# Shaping a nanobody against a DUF4325 domain

A single phenylalanine sat in the target site, on a strand bordered by helices and a short loop, among hydrophobic and basic neighbours. The target was a DUF4325 domain-containing protein from Bacteroidales, and the binder was a nanobody. All structures and binding outcomes here were computed, and none was measured in the laboratory.

Target sequence: MCSINIQTLLEGKTYPQAGAELYDILVQKMDEPKIVLDMTGVSILPSMFLNMSIGKFIDNYGVDVLRSKISFHKISVSQAQRIKDYVQKYSALS

Starting nanobody: QVQLVESGGGLVQPGGSLRLSCAASRSISPVDIVGWYRQAPGKERESVASHEVIFPPKYADSVKGRFTISRDNAKNTVYLQMNSLKPEDTAVYYCTTYNKDTGERSWGQGTQVTVSS

Residues are numbered sequentially along each chain, without an antibody numbering scheme. The nanobody met the target through its three variable loops, CDR1, CDR2 and CDR3. Each trial made one mutation in the current lead, meaning the best design up to that point, and was judged against it.

## Trial 1: D101E

The CDR3 mutation D101E was predicted to bind much more weakly. The binder's Asp101 had packed against target Lys74 and hydrogen-bonded to its backbone, whereas the glutamate variant had no reliable bound model. Both side chains are acidic, so reach probably mattered beyond charge alone.

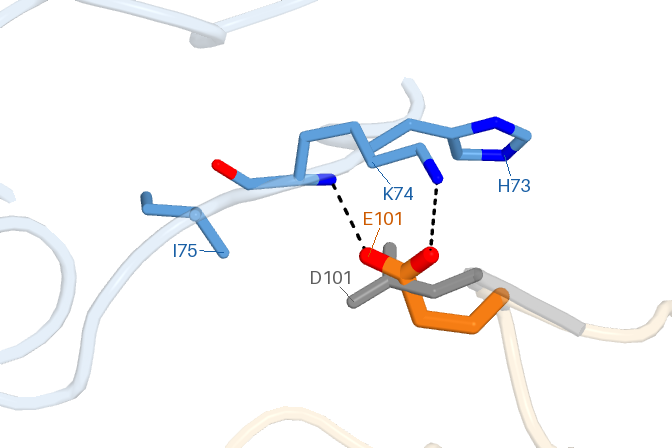
D101E near target His73, Lys74 and Ile75, with the old side chain gray, the new one orange and the target blue. These views use one predicted model apiece and draw its polar contacts as dashes; the text goes by what most predictions agree on, which may be fewer bonds.

## Trial 2: K100G

With K100G, also in CDR3, predicted binding was far worse. The binder's Lys100 had hydrogen-bonded to the backbone of target Phe72, and met target His73 through packing and a hydrogen bond from its own backbone. No dependable complex emerged with glycine, which removes the side chain and may also have loosened the loop.

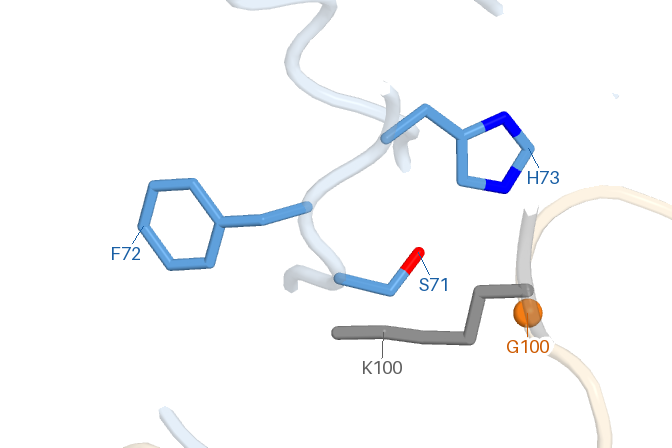
K100G beside target Ser71, Phe72 and His73.

## Trial 3: P57L

P57L in CDR2 was predicted to bind more weakly. Proline and leucine both only grazed target Arg67, so the contacts did not explain the loss. Proline's ring restricts the backbone and may have helped shape the loop.

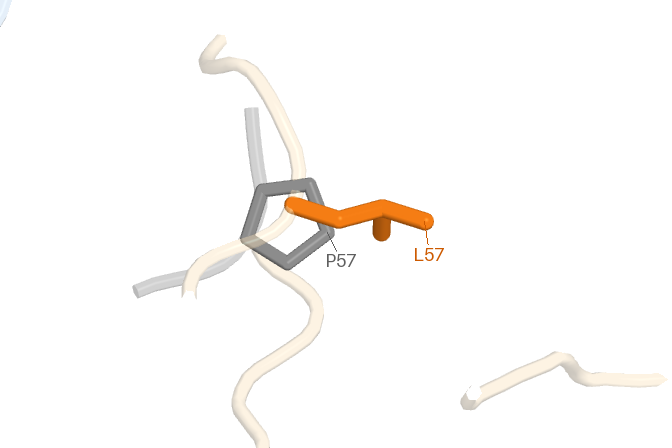
P57L, with no target residue near enough to draw.

## Trial 4: P56D

Predicted binding was essentially unchanged by P56D in CDR2, and the current lead stayed. Aspartate preserved proline's hydrogen bond to target Arg67, which came from the binder's backbone and so needed no particular side chain. The binder's Phe55 lost contact with target Val63 and Ile70, and the added negative charge brought no net benefit.

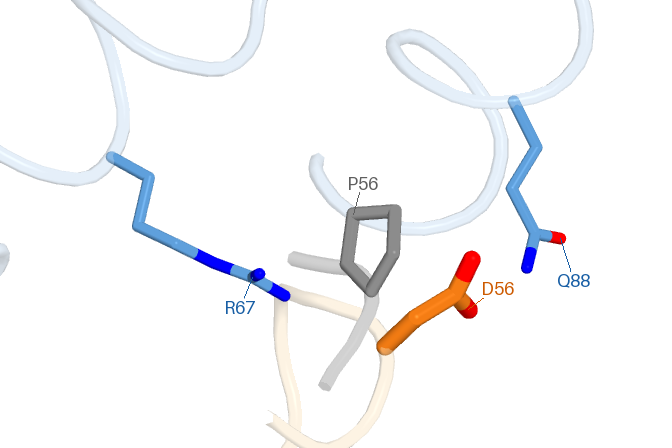
P56D with target Arg67 and Gln88.

## Trial 5: D101Y

The D101Y variant was predicted to bind far worse. Aspartate's hydrogen bond and packing at target Lys74 gave way to a complex that could not be modelled with confidence. Tyrosine can form hydrogen bonds, but its hydroxyl sits beyond a bulky ring, probably a poor substitute for a short carboxylate.

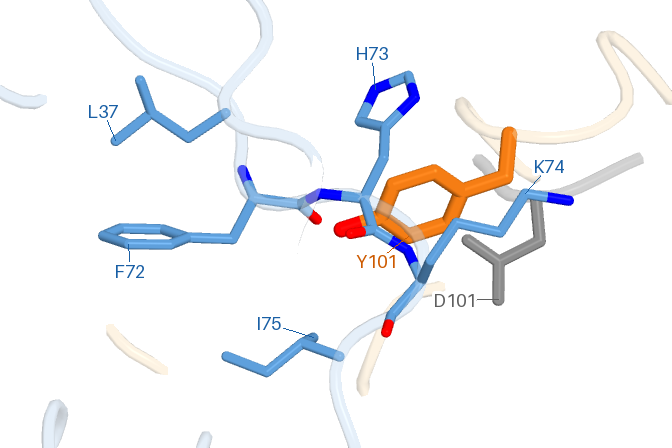
D101Y laid onto the earlier design's pose, near target Phe72, His73, Lys74 and Ile75.

## Trial 6: V53L

V53L in CDR2 was predicted to bind more tightly, and it became the current lead. Valine had rested against target Lys84; leucine kept that contact and also reached Ala80 on the same helix. Alanine's small side chain leaves room on a helix surface, which the longer hydrophobic group plausibly filled.

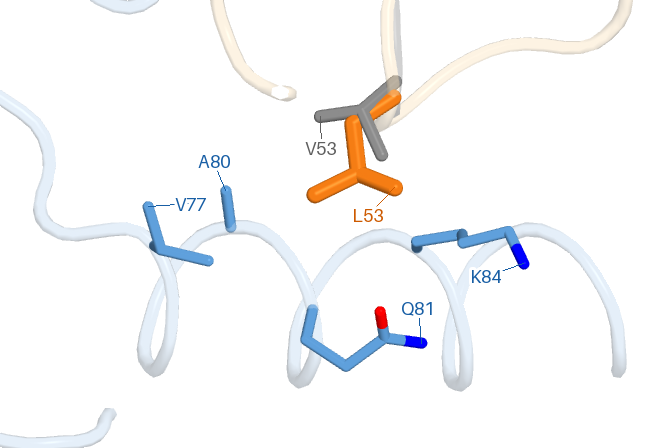
V53L facing target Val77, Ala80, Gln81 and Lys84.

## Trial 7: F55T

Making F55T in CDR2 gave a design predicted to bind much more weakly. In the current lead, Phe55 lay against target Leu66, Arg67, Ile70 and Phe72. Threonine yielded no convincing bound arrangement, probably because a small, polar side chain could not cover this largely hydrophobic patch.

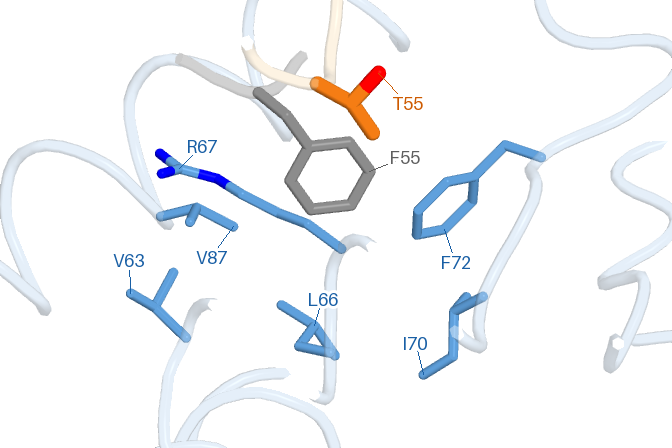
F55T among target Leu66, Arg67, Ile70 and Phe72.

## Trial 8: I54V

Shortening a CDR2 side chain with I54V left the design predicted to bind worse. The binder's Ile54 had packed against target Phe72, Ala80 and Ile83, between strand and helix. Valine, one carbon smaller, no longer reached Ile83, suggesting that it underfilled the space.

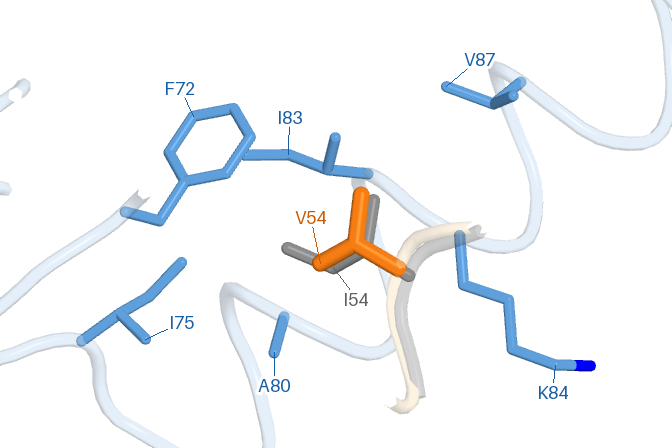
I54V with target Phe72, Ala80 and Ile83.

## Trial 9: D101W

For D101W, the prediction was much weaker binding. As with glutamate and tyrosine, no trustworthy complex replaced the one in which Asp101 bonded to the backbone of target Lys74. All three replacements were larger than aspartate, consistent with a need for a short hydrogen-bond acceptor.

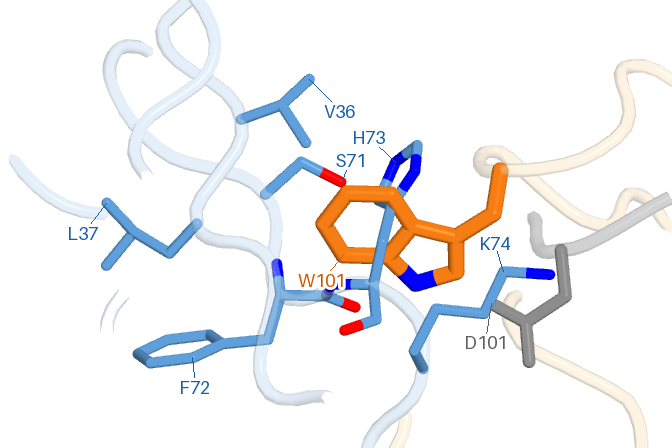
D101W laid onto the earlier design's pose, near target Phe72, His73 and Lys74.

## Trial 10: V31M

The CDR1 mutation V31M was predicted to bind more weakly. Methionine kept valine's contacts with target Ile75 and Val77 and added Ala80, but the binder's Pro30 came away from Val77. The longer side chain may have gained its contact by displacing its neighbour.

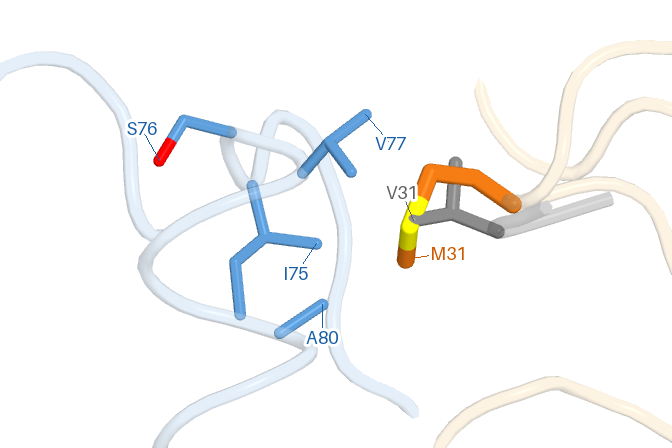
V31M against target Ile75, Val77 and Ala80.

## Trial 11: F55W

F55W was predicted to bind better and joined V53L in the current lead. Like phenylalanine, tryptophan packed against target Leu66, Arg67 and Ile70, although the Phe72 contact was lost. The gain therefore did not come from touching more residues; the broader ring may have covered the patch and the arginine's hydrocarbon stem more fully.

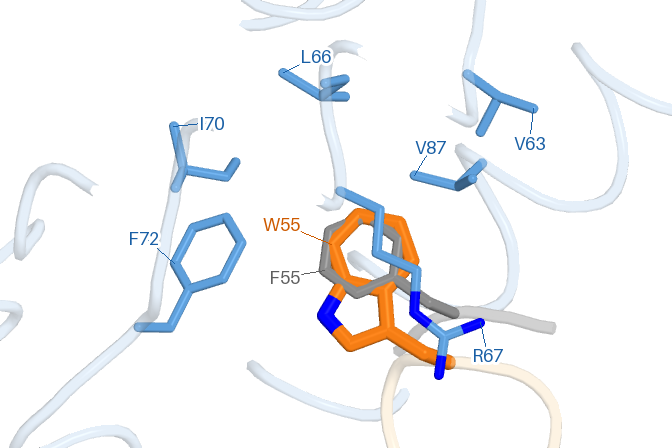
F55W among target Leu66, Arg67, Ile70 and Phe72.

## Trial 12: L53A

With L53A, the nanobody was predicted to bind far more weakly. In the current lead, Leu53 packed against target Ala80, whereas alanine merely brushed Lys84. A methyl group was apparently too short to sit against the helix.

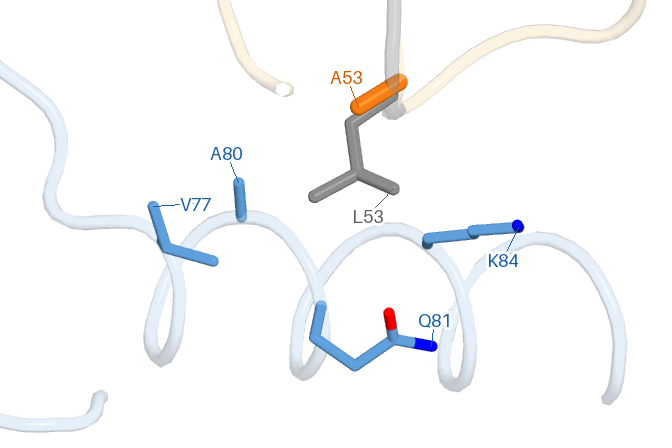
L53A opposite target Ala80 and Lys84.

## Trial 13: I54Y

The I54Y mutant was predicted to bind worse. Tyrosine retained isoleucine's contacts with target Phe72, Ala80 and Ile83. Elsewhere, the binder's Trp55 gained target Val63 and Val87, and its Lys100 hydrogen-bonded to target Ser71, but its Val31 lost target Val77. The ring may have shifted the nanobody into a poorer overall fit.

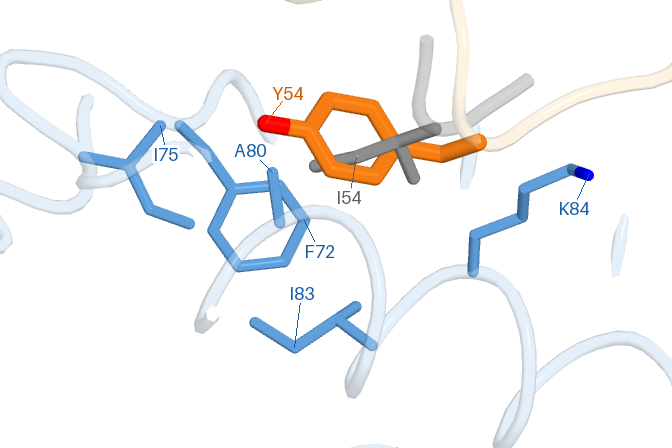
I54Y with target Phe72, Ala80 and Ile83.

## Trial 14: I54F

Predicted binding became much weaker with I54F. Phenylalanine touched the same target residues as isoleucine, but the binder's Val31 parted from target Ile75 and its Trp55 from target Ile70. Both aromatic replacements thus disturbed other contacts, suggesting too much bulk, though it was unclear why phenylalanine fared worse than tyrosine.

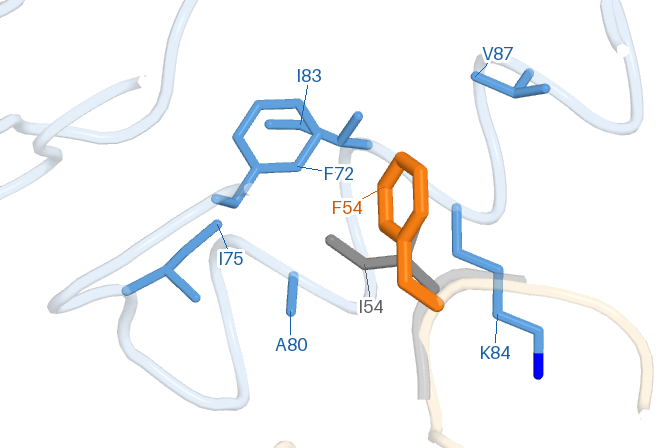
I54F with target Phe72, Ala80 and Ile83.

## Trial 15: K58R

K58R in CDR2 was predicted to bind about as well as the current lead and was not carried forward. Lysine had made only glancing contact with target Arg67, while arginine packed against it and brought the positive charges close. Added packing and repulsion may have cancelled out.

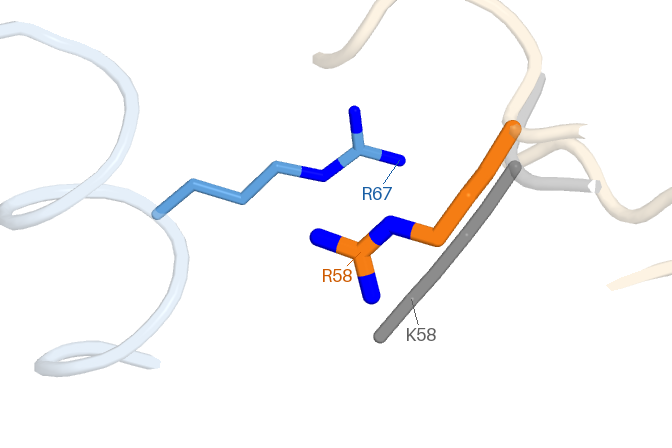
K58R next to target Arg67.

## Trial 16: L53F

Introducing L53F produced a variant predicted to bind more weakly. Phenylalanine extended leucine's contact with target Ala80 to Gln81 and Lys84. The binder's Trp55 gained target Val87, while its Val31 lost target Ile75. The rigid ring perhaps spread along the helix at the expense of the fit at CDR1.

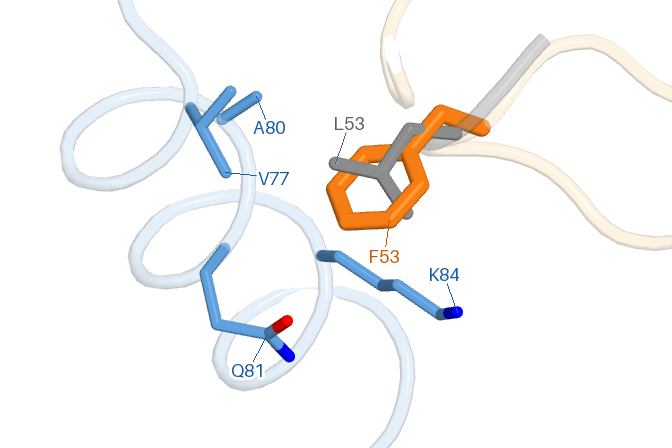
L53F along target Ala80, Gln81 and Lys84.

## Trial 17: P57Y

P57Y was predicted to bind worse. Proline had lightly touched target Arg67, and tyrosine made no consistent target contact. Since leucine also weakened predicted binding at this peripheral position, proline's contribution was probably to the conformation of CDR2.

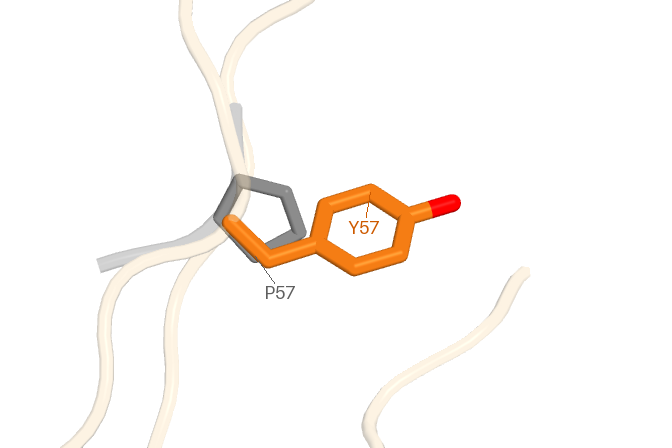
P57Y, with no target residue within drawing range.

## Trial 18: L53N

The prediction for L53N was far worse binding. Where leucine had packed against target Ala80, asparagine only skimmed Ala80, Gln81 and Lys84. New contacts from the binder's Trp55 to target Val63 and Val87 did not compensate. Asparagine resembles leucine in shape but is polar, which suggested that hydrophobicity mattered alongside size.

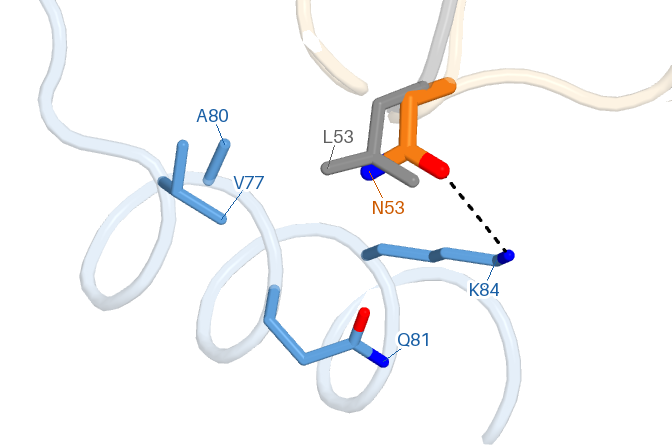
L53N facing target Ala80, Gln81 and Lys84.

## Trial 19: P30I

In CDR1, P30I was predicted to bind more weakly. Isoleucine packed against target Val77 as proline had, but the binder's Val31 lost target Ile75. Proline's rigidity may have helped hold that neighbour in place.

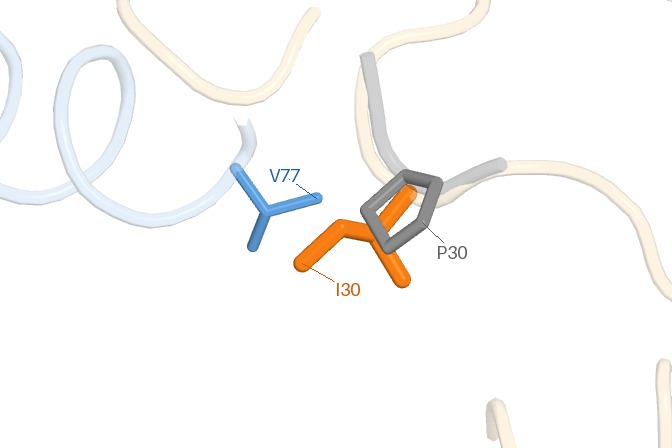
P30I beside target Val77.

## What this target wants from a binder

The best design carried V53L and F55W. It was predicted to bind much more tightly than the starting nanobody, with a confidently modelled interface.

Final sequence: QVQLVESGGGLVQPGGSLRLSCAASRSISPVDIVGWYRQAPGKERESVASHELIWPPKYADSVKGRFTISRDNAKNTVYLQMNSLKPEDTAVYYCTTYNKDTGERSWGQGTQVTVSS

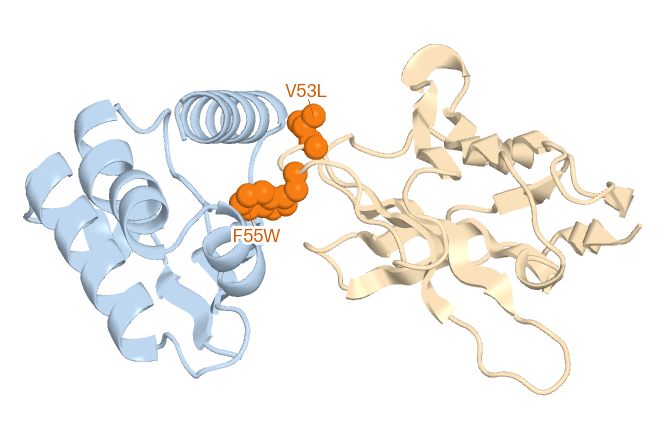
The final complex, with the target pale blue, the binder pale orange and the side chains that differ from the start as orange spheres.

The predictions favored a closely fitted hydrophobic stretch in CDR2. Binder position 53 did best with a medium-sized leucine against target Ala80, position 54 with isoleucine against Phe72, Ala80 and Ile83, and position 55 with a large aromatic, preferably tryptophan, over Leu66, Arg67 and Ile70.

They also favored keeping the binder's Lys100 and Asp101, which hydrogen-bonded to the target backbone at Phe72 and Lys74. In CDR1, the compact Pro30 and Val31 suited the target surface at Ile75 and Val77. Proline was preferred at binder position 57, whereas 56 and 58 each tolerated the one replacement tried.

The changes to avoid, by these predictions, were shrinking positions 53 to 55, putting polar groups at 53 or 55, placing aromatic rings at 53 or 54, removing the side chain at 100 and enlarging those at 31 or 101. Touching more target residues was a poor guide to predicted binding, especially when contacts elsewhere were lost in exchange.